The target was the RNA-binding protein KhpA from Actinomycetes: MLAQAVEHLIKNIVDFPDDVSVRSHENARGELLRVRVNPEDIGRVIGRNGRTANAVRTVAQAISDHKIRVDIMDVRR

The starting antibody Fv, numbered sequentially along each chain, was: VH: EVQLVQSGAEVKKPGSSVKVSCKASGGTFSNSAFSWVRQAPGQGLEWMGGIMLIYDDANYAQKFQGRVTITADESTSTAYMELSSLRSEDTAVYYCARAEGGSASGFRLPPSWGQGTLVTVSS VL: NFMLTQPHSVSESPGKTVTISCTRSSGSILDDYIYWYQQRPGSAPTTVIYRYSNRPSGVPDRFSGSIDSSSNSASLTISGLKTEDEADYYCQSVDFYNDRFVFGGGTKLTVL

Backbone model:
């Protein structure tokens, strides 16, 4: 599953892997992956100038046969 | 910091088209998300659509679907919005806004705004 | 689809504190980030808060953003009001599942 692959990737980047979740949705424009991470990890997952987040997007697109969008945000309560 | 410079004011006749440009300097252009937002006189901000350049993917508000086209040209670091079949109610200031590495849920970095482009539609 | 509702206007005296609300009509305020923009008369908007509560460089710390999940709302709070804070303020979010931006209707802040 693409969502599971992205989840494993993000869990290996962060300090709080148990707070990582990835949910998949589809619409007319393709598959949407919503990644949620601990607030203390959001900076690490985004990376300088968004480079880490864009690397995740590139990998997700490379292993998929359809349009993928990845959204990353922290978990708030 | 990213700076955005938009093309100048235009006066258009009903039924014509307008293409507004938004030239970016600073940051990495290919890593950008651009939104186009308009403001009619005395009115609030209205989202028209946007483009995420990493996906080369434009998305439009339902109200403008079929009349708006949003594109980008990496060689000139410029985003464009073209609105066709102009009517008097399209008279507004048109803004571009840019975030580096933007995502579907919003901007990852604070967006920069262009100075606005007044488009007046009158006969 | 959801809407963001703001009061049409608020007013307060210099030196005081004002709070501008932004209420999400459906789904949770926690689902999608809230951004705040300031627009002075005749000017382009500028970002004063991003991702609920973060201030861009150059924005004074008297500007703060918060959320309240029980009322399903976000708030922009401006303390130590100055006459230069007189502007229109807009909240904005993203409707993730419909791939669209949502703006609040705007709030005119008057500093008396």
């Amino acid at each position: 599953m693409l969502a599971q692959a992205v989840e494993h990737l993000i869990k290996n980047i962060v300090d709080f892997p148990d707070d990582v979740s990835v949910r998949s949705h589809e619409n007319a424009r393709g598959e949407l992956l919503r990644v949620r991470v601990n607030p203390e990890d959001i900076g690490r997952v985004i990376g300088r100038n968004g480079r880490t987040a864009n690397a995740v997007r590139t990998v997700a697109q490379a292993i998929s046969d359809h349009k993928i969008r990845v959204d990353i945000m922290d978990v708030r309560r | 910091e990213v700076q955005l410079v938009q093309s100048g004011a235009e006066v258009k006749k009903p039924g014509s088209s307008v293409k507004v440009s938004c030239k970016a300097s600073g940051g990495t252009f290919s890593n950008s998300a651009f939104s186009w937002v308009r403001q009619a006189p005395g009115q609030g901000l209205e989202w028209m659509g946007g483009i995420m350049l990493i996906y080369d993917d434009a998305n439009y508000a339902q109200k403008f679907q079929g009349r708006v086209t949003i594109t980008a040209d990496e060689s000139t670091s410029t985003a464009y919005m073209e609105l066709s079949s102009l009517r008097s109610e399209d008279t507004a200031v048109y803004y571009c806004a840019r975030a580096e590495g933007g995502s579907a849920s919003g901007f990852r970095l604070p967006p920069s705004w262009g100075q606005g482009t007044l488009v007046t539609v009158s006969s | 689809n959801f809407m963001l509702t703001q009061p049409h206007s608020v007013s307060e005296s210099p030196g005081k504190t004002v709070t501008i609300s932004c209420t999400r009509s459906s789904g949770s305020i926690l689902d999608d980030y809230i951004y705040w923009y300031q627009q002075r008369p005749g000017s382009a908007p500028t970002t004063v808060i991003y991702r609920y509560s973060n201030r861009p460089s150059g924005v004074p710390d008297r500007f703060s953003g918060s959320i309240d999940s029980s009322s399903n709302s976000a708030s922009l709070t401006i303390s130590g009001l100055k006459t230069e804070d007189e502007a229109d303020y807009y909240c904005q979010s993203v409707d993730f599942y419909n791939d669209r931006f949502v703006f609040g209707g705007g709030t005119k802040l008057t500093v008396l």

All structures and binding effects described here were computed rather than measured.

The first mutant, heavy-chain Y55V/R108A, was predicted to weaken binding. Y55 had lain against target R57 and R69 and hydrogen-bonded to R57, K67 and the V70 backbone, while R108 had rested on target I46. Neither smaller side chain held a contact, and the antibody docked differently. The starting design remained the current lead.

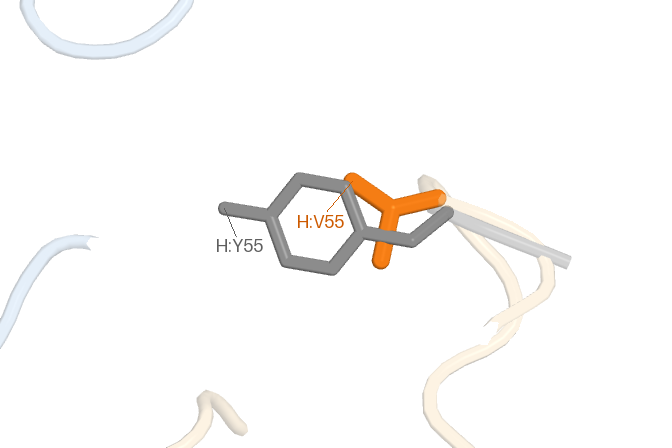
Heavy-chain Y55V, with the old binder laid onto the new pose, the old side chain gray and the new one orange; target residues, blue in close-ups, are too distant to be drawn. Each close-up shows one of several predicted models, with close polar atoms joined by dashes; the text counts only contacts that most of the models share.

For heavy-chain G106T with light-chain F96V, the computed verdict was strongly favorable. The glycine had only grazed target D71, whereas threonine hydrogen-bonded to D71 and the I72 backbone and packed against I46 and I72. Light-chain V96 kept target L32 and D71 but gave up R34. Filling out position 106 plausibly helped, although the changes were not tested apart. Both entered the current lead.

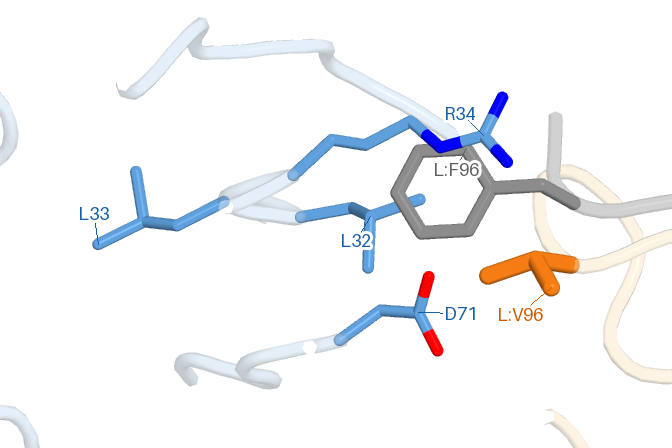
Light-chain F96V beside target L32, R34 and D71.

Swapped into the current lead, heavy-chain I54D with light-chain Y52N severely impaired predicted binding. The aspartate traded packing on target N54 for a salt bridge to R57. The asparagine lost the tyrosine's packing on target M73 and R76, and light-chain Y33 loosened its hold on target D74. One new ion pair apparently could not repay so much lost packing.

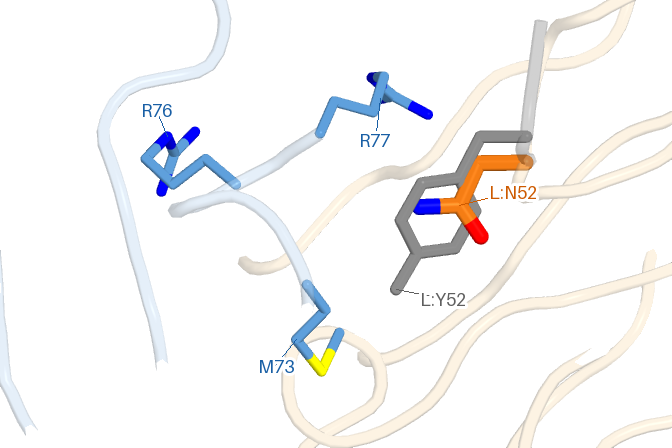
Light-chain Y52N with target M73, R76 and R77.

Heavy-chain G101Q with light-chain Y33W/D99M brought a large loss in modelled binding. G101's backbone hydrogen bond to target R57 disappeared, as did D99's salt bridges to target R29 and R69. Y33 had gripped target M73 and D74, but the tryptophan lay by E26, N27 and A28 in a different pose, which made the loss hard to assign.

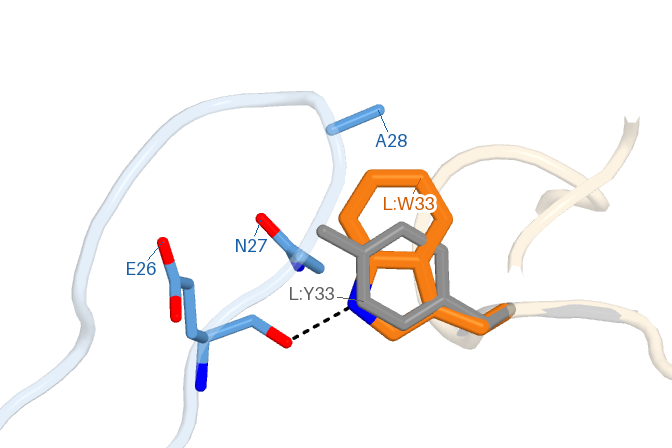
Light-chain Y33W near target E26, N27 and A28, with the old binder laid onto the new pose.

The predicted effect of heavy-chain A58D/G101T with light-chain S53K was negative. Position 58 stayed marginal, and T101 lost the backbone bond to target R57. S53 had hydrogen-bonded to target R76, and lysine put a positive charge beside that arginine, so repulsion may have contributed.

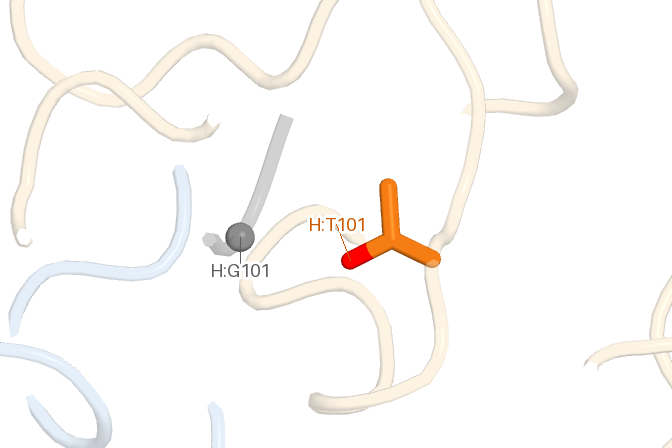
Heavy-chain G101T, with the old binder laid onto the new pose and no target residue near enough to draw.

Heavy-chain G102E with light-chain D31W was predicted to weaken binding greatly. G102 had sat at the fringe of target N54 and R57, and the D31 backbone had hydrogen-bonded to target R34 and R36. This mutant could not be placed reliably on the target, so there were no new contacts to explain the loss.

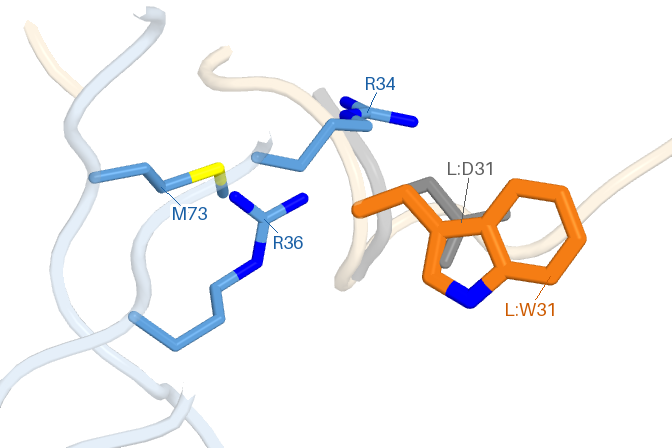
Light-chain D31W, laid onto the earlier design's pose, with target R34, R36 and M73.

For light-chain V96A/Y97R, the computed verdict was strongly unfavorable. V96 had packed against target L32 and D71, and Y97 against target H25 and N27. In the altered pose, alanine met target H25 and R34, while arginine merely brushed R34 and R36. Removing two neighboring packing groups may have unseated the loop.

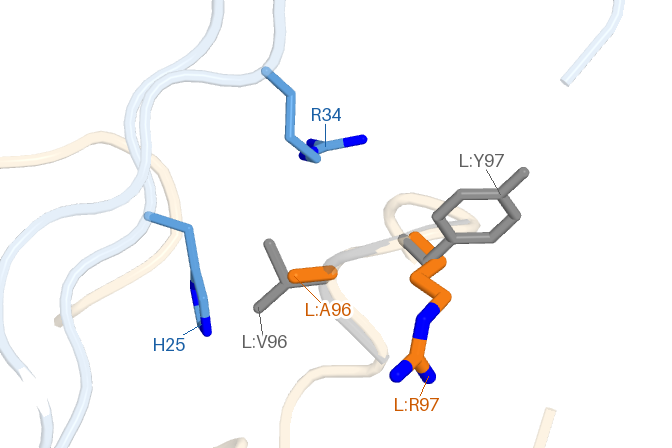
Light-chain V96A/Y97R with target H25 and R34, the old binder laid onto the new pose.

Introducing heavy-chain R108I with light-chain S53T improved predicted binding. Isoleucine kept the contact with target I46, and threonine kept the hydrogen bond to target R76. Heavy-chain L109 gained target N49, although heavy-chain S103 and T106 lost contacts. An uncharged residue may suit the nonpolar I46 better than arginine did, but the contacts did not clearly explain the gain. This mutant became the current lead.

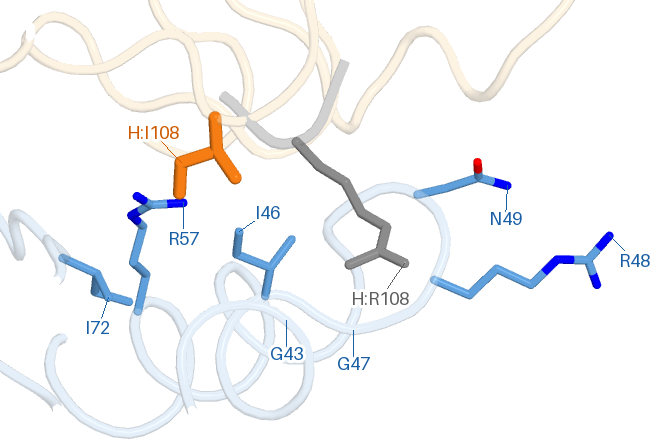
Heavy-chain R108I among target I46, N49, R57 and I72.

Light-chain Y97F/D99E made essentially no difference to modelled binding. Phenylalanine preserved the packing on target H25 and the backbone bond to N27, suggesting that the tyrosine hydroxyl was dispensable. Glutamate preserved the salt bridges to target R29 and R69. Neither change was kept.

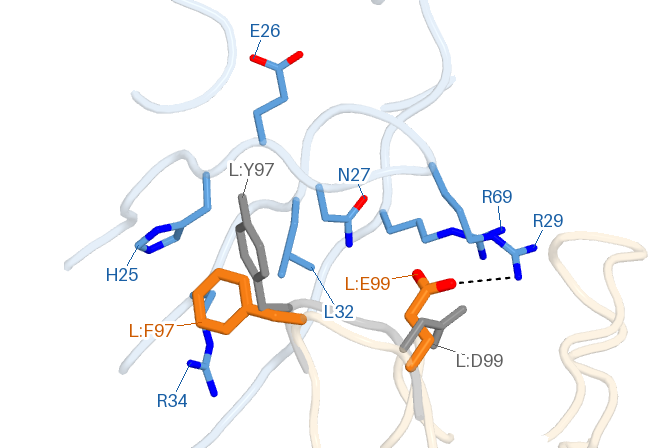
Light-chain Y97F/D99E with target H25, N27, R29 and R69.

The predicted effect of heavy-chain G101P/L109F was about neutral, and the current lead stood. Proline gave up the backbone bond to target R57, and phenylalanine lost the leucine's contact with target N49. Either those contacts mattered little, or new packing of heavy-chain I54 on target R57 compensated.

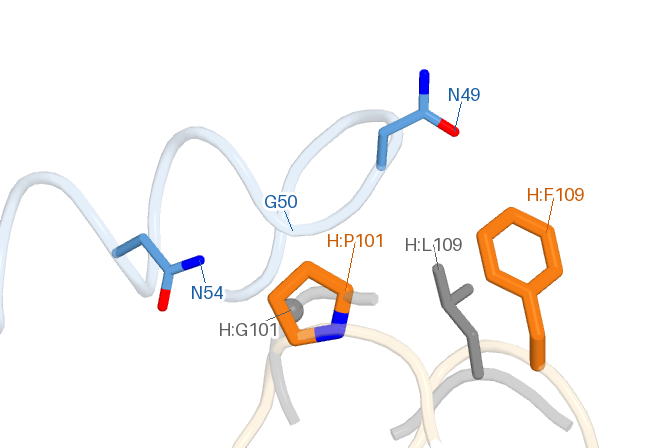
Heavy-chain G101P/L109F near target N49, G50 and N54.

Heavy-chain S103A/I108T was predicted to leave binding much the same and was not adopted. Position 103 stayed at the edge of target R57, V70 and D71. T108 still lay against target I46 and also reached G50, so a smaller branched side chain seemed adequate there.

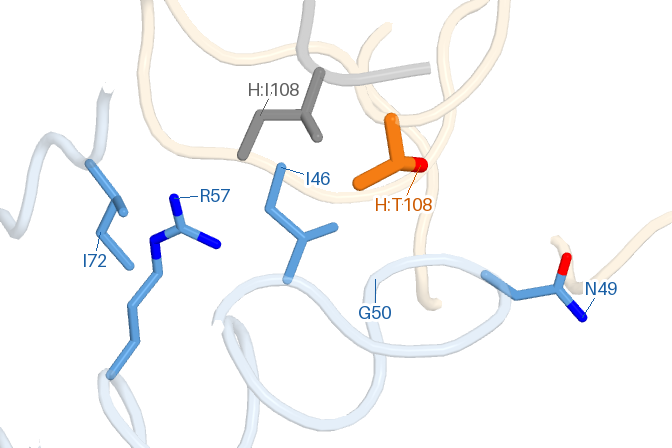
Heavy-chain I108T with target I46, N49 and G50.

For light-chain Y33R/N54E, the computed verdict was strongly unfavorable. Arginine still touched target M73 but lost the tyrosine's packing and hydrogen bonds with D74. Light-chain position 54 hardly reached target R76 in either form, which made the lost grip on D74 the likelier cause.

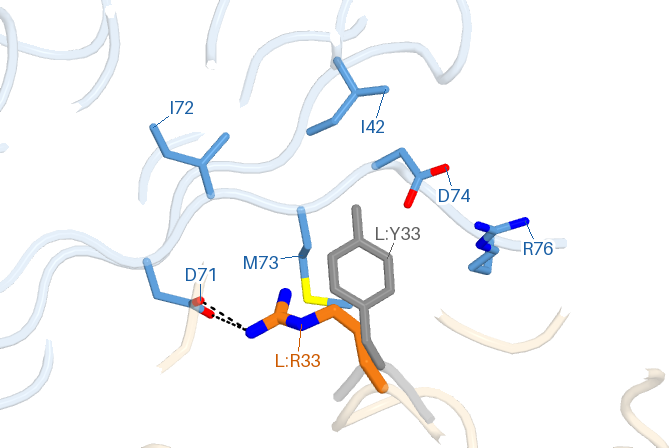
Light-chain Y33R beside target M73, D74 and R76.

Placed in the current lead, heavy-chain I54Q/N59R with light-chain Y97T impaired predicted binding. Q54 hydrogen-bonded to target N54 instead of packing on it. N59 had hydrogen-bonded to target R29, whereas arginine brought like charge close to R29 and R69, and heavy-chain D57 lost its salt bridge to R29. T97 kept the backbone bond to target N27 but no longer covered H25. Both repulsion and the missing ring could have contributed.

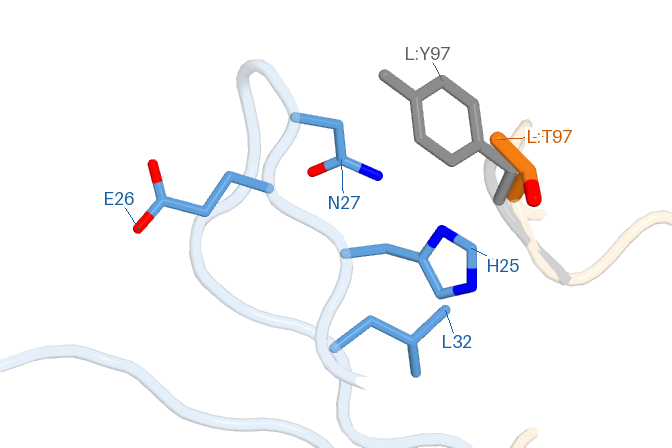
Light-chain Y97T with target H25, E26, N27 and L32.

Heavy-chain S103A with light-chain D99N made little difference to modelled binding and was not retained. Alanine moved from the margin to pack on target D71 and I72, while asparagine lost the salt bridges to target R29 and R69. Those bridges may have been worth little, or the new packing may have offset their loss.

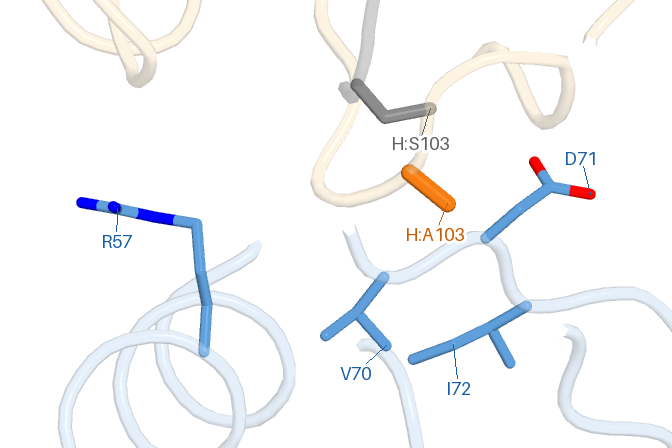
Heavy-chain S103A with target R57, V70, D71 and I72.

The predicted effect of heavy-chain S103W/T106Y with light-chain D31E was positive. T106 had by then only skimmed target D71 and I72, whereas tyrosine packed against I42 and I46. W103 found no lasting contact, although neighboring heavy-chain A104 settled on target D71, and E31 kept the backbone bonds to target R34 and R36. An aromatic ring covering two isoleucines was a plausible source of the gain, though it was never isolated. All three changes entered the current lead.

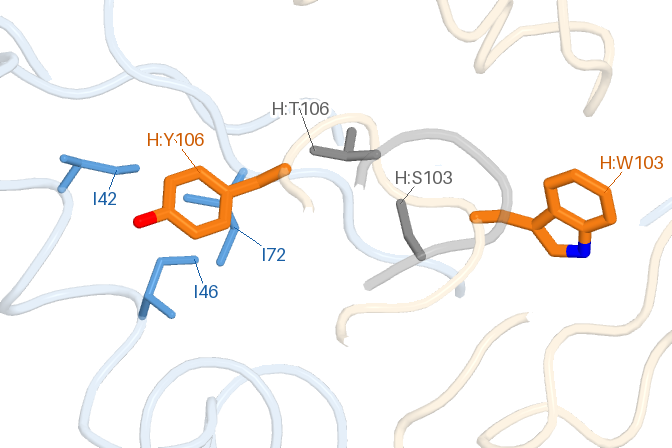
Heavy-chain S103W/T106Y with target I42, I46 and I72, the old binder laid onto the new pose.

Heavy-chain N31H with light-chain Y33D was predicted to weaken binding sharply. Histidine lost the hydrogen bond to target N54. Aspartate left the tyrosine's site on target M73 and D74 for a salt bridge to R77. The pose shifted, and heavy-chain Y106 came off target I46. Again, an ion pair seemed a poor exchange for a well-seated tyrosine.

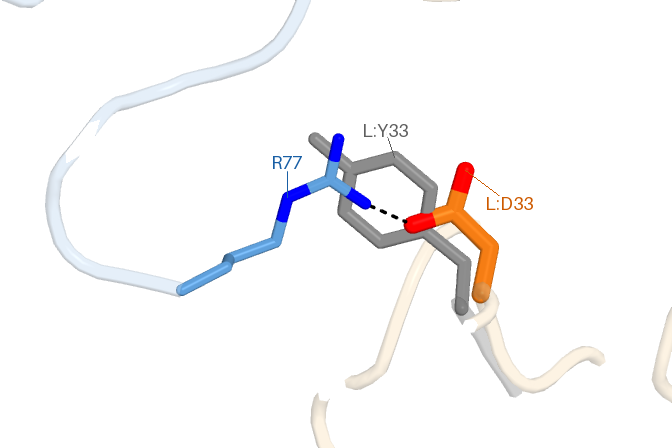
Light-chain Y33D with target R77, the old binder laid onto the new pose.

For heavy-chain I108T with light-chain I34V/N54E, the computed verdict was roughly neutral, and the changes were not kept. Threonine loosened the isoleucine's packing on target I46 and N49, and neither light-chain position held the target before or after. New contacts from heavy-chain N59 to target R29 and heavy-chain W103 to target R57 may have compensated.

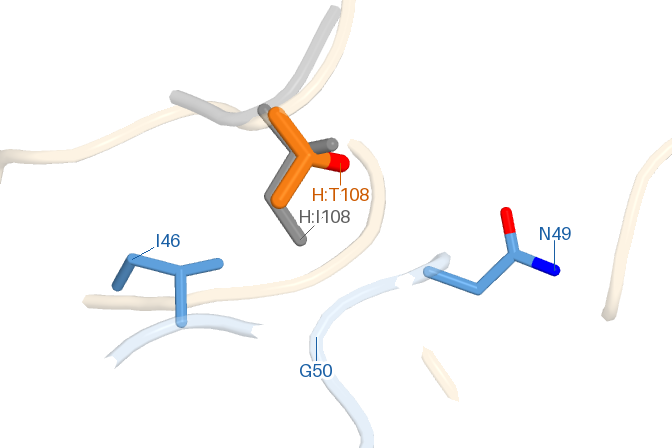
Heavy-chain I108T beside target I46, N49 and G50.

The best design carried heavy-chain S103W/G106Y/R108I and light-chain D31E/S53T/F96V, and was predicted to bind far better than the start, with a confidently modelled interface: VH: EVQLVQSGAEVKKPGSSVKVSCKASGGTFSNSAFSWVRQAPGQGLEWMGGIMLIYDDANYAQKFQGRVTITADESTSTAYMELSSLRSEDTAVYYCARAEGGWASYFILPPSWGQGTLVTVSS VL: NFMLTQPHSVSESPGKTVTISCTRSSGSILEDYIYWYQQRPGSAPTTVIYRYTNRPSGVPDRFSGSIDSSSNSASLTISGLKTEDEADYYCQSVDVYNDRFVFGGGTKLTVL

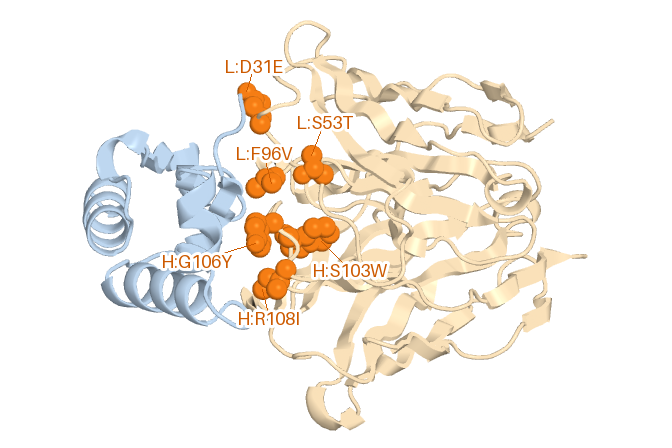
The whole final complex, with the target pale blue, the binder pale orange and side chains that differ from the start as orange spheres.

Taken together, the predictions favored aromatic packing supported by hydrogen bonds. The strongest case was tyrosine at light-chain 33, on target M73 and D74: every mutant replacing it fared far worse, though each carried other changes too. The predictions also favored keeping light-chain Y52 on target M73 and R76, heavy-chain Y55 on target R57 and R69, and either tyrosine or phenylalanine at light-chain 97 on target H25. The nonpolar patch at target I42 and I46 was best served by tyrosine at heavy-chain 106 and an uncharged, branched residue at 108, while valine at light-chain 96 sufficed against target L32.

Around those contacts, the favored designs met the target's basic residues with acidic or neutral polar groups: heavy-chain D57 and N59 at target R29, light-chain D32 at target R34, and the backbone of light-chain 31 at target R34 and R36. Light-chain 99 tolerated aspartate, glutamate or asparagine. The predictions argued against placing positive charge beside target R29, R69 or R76, and against giving up established packing for a new salt bridge.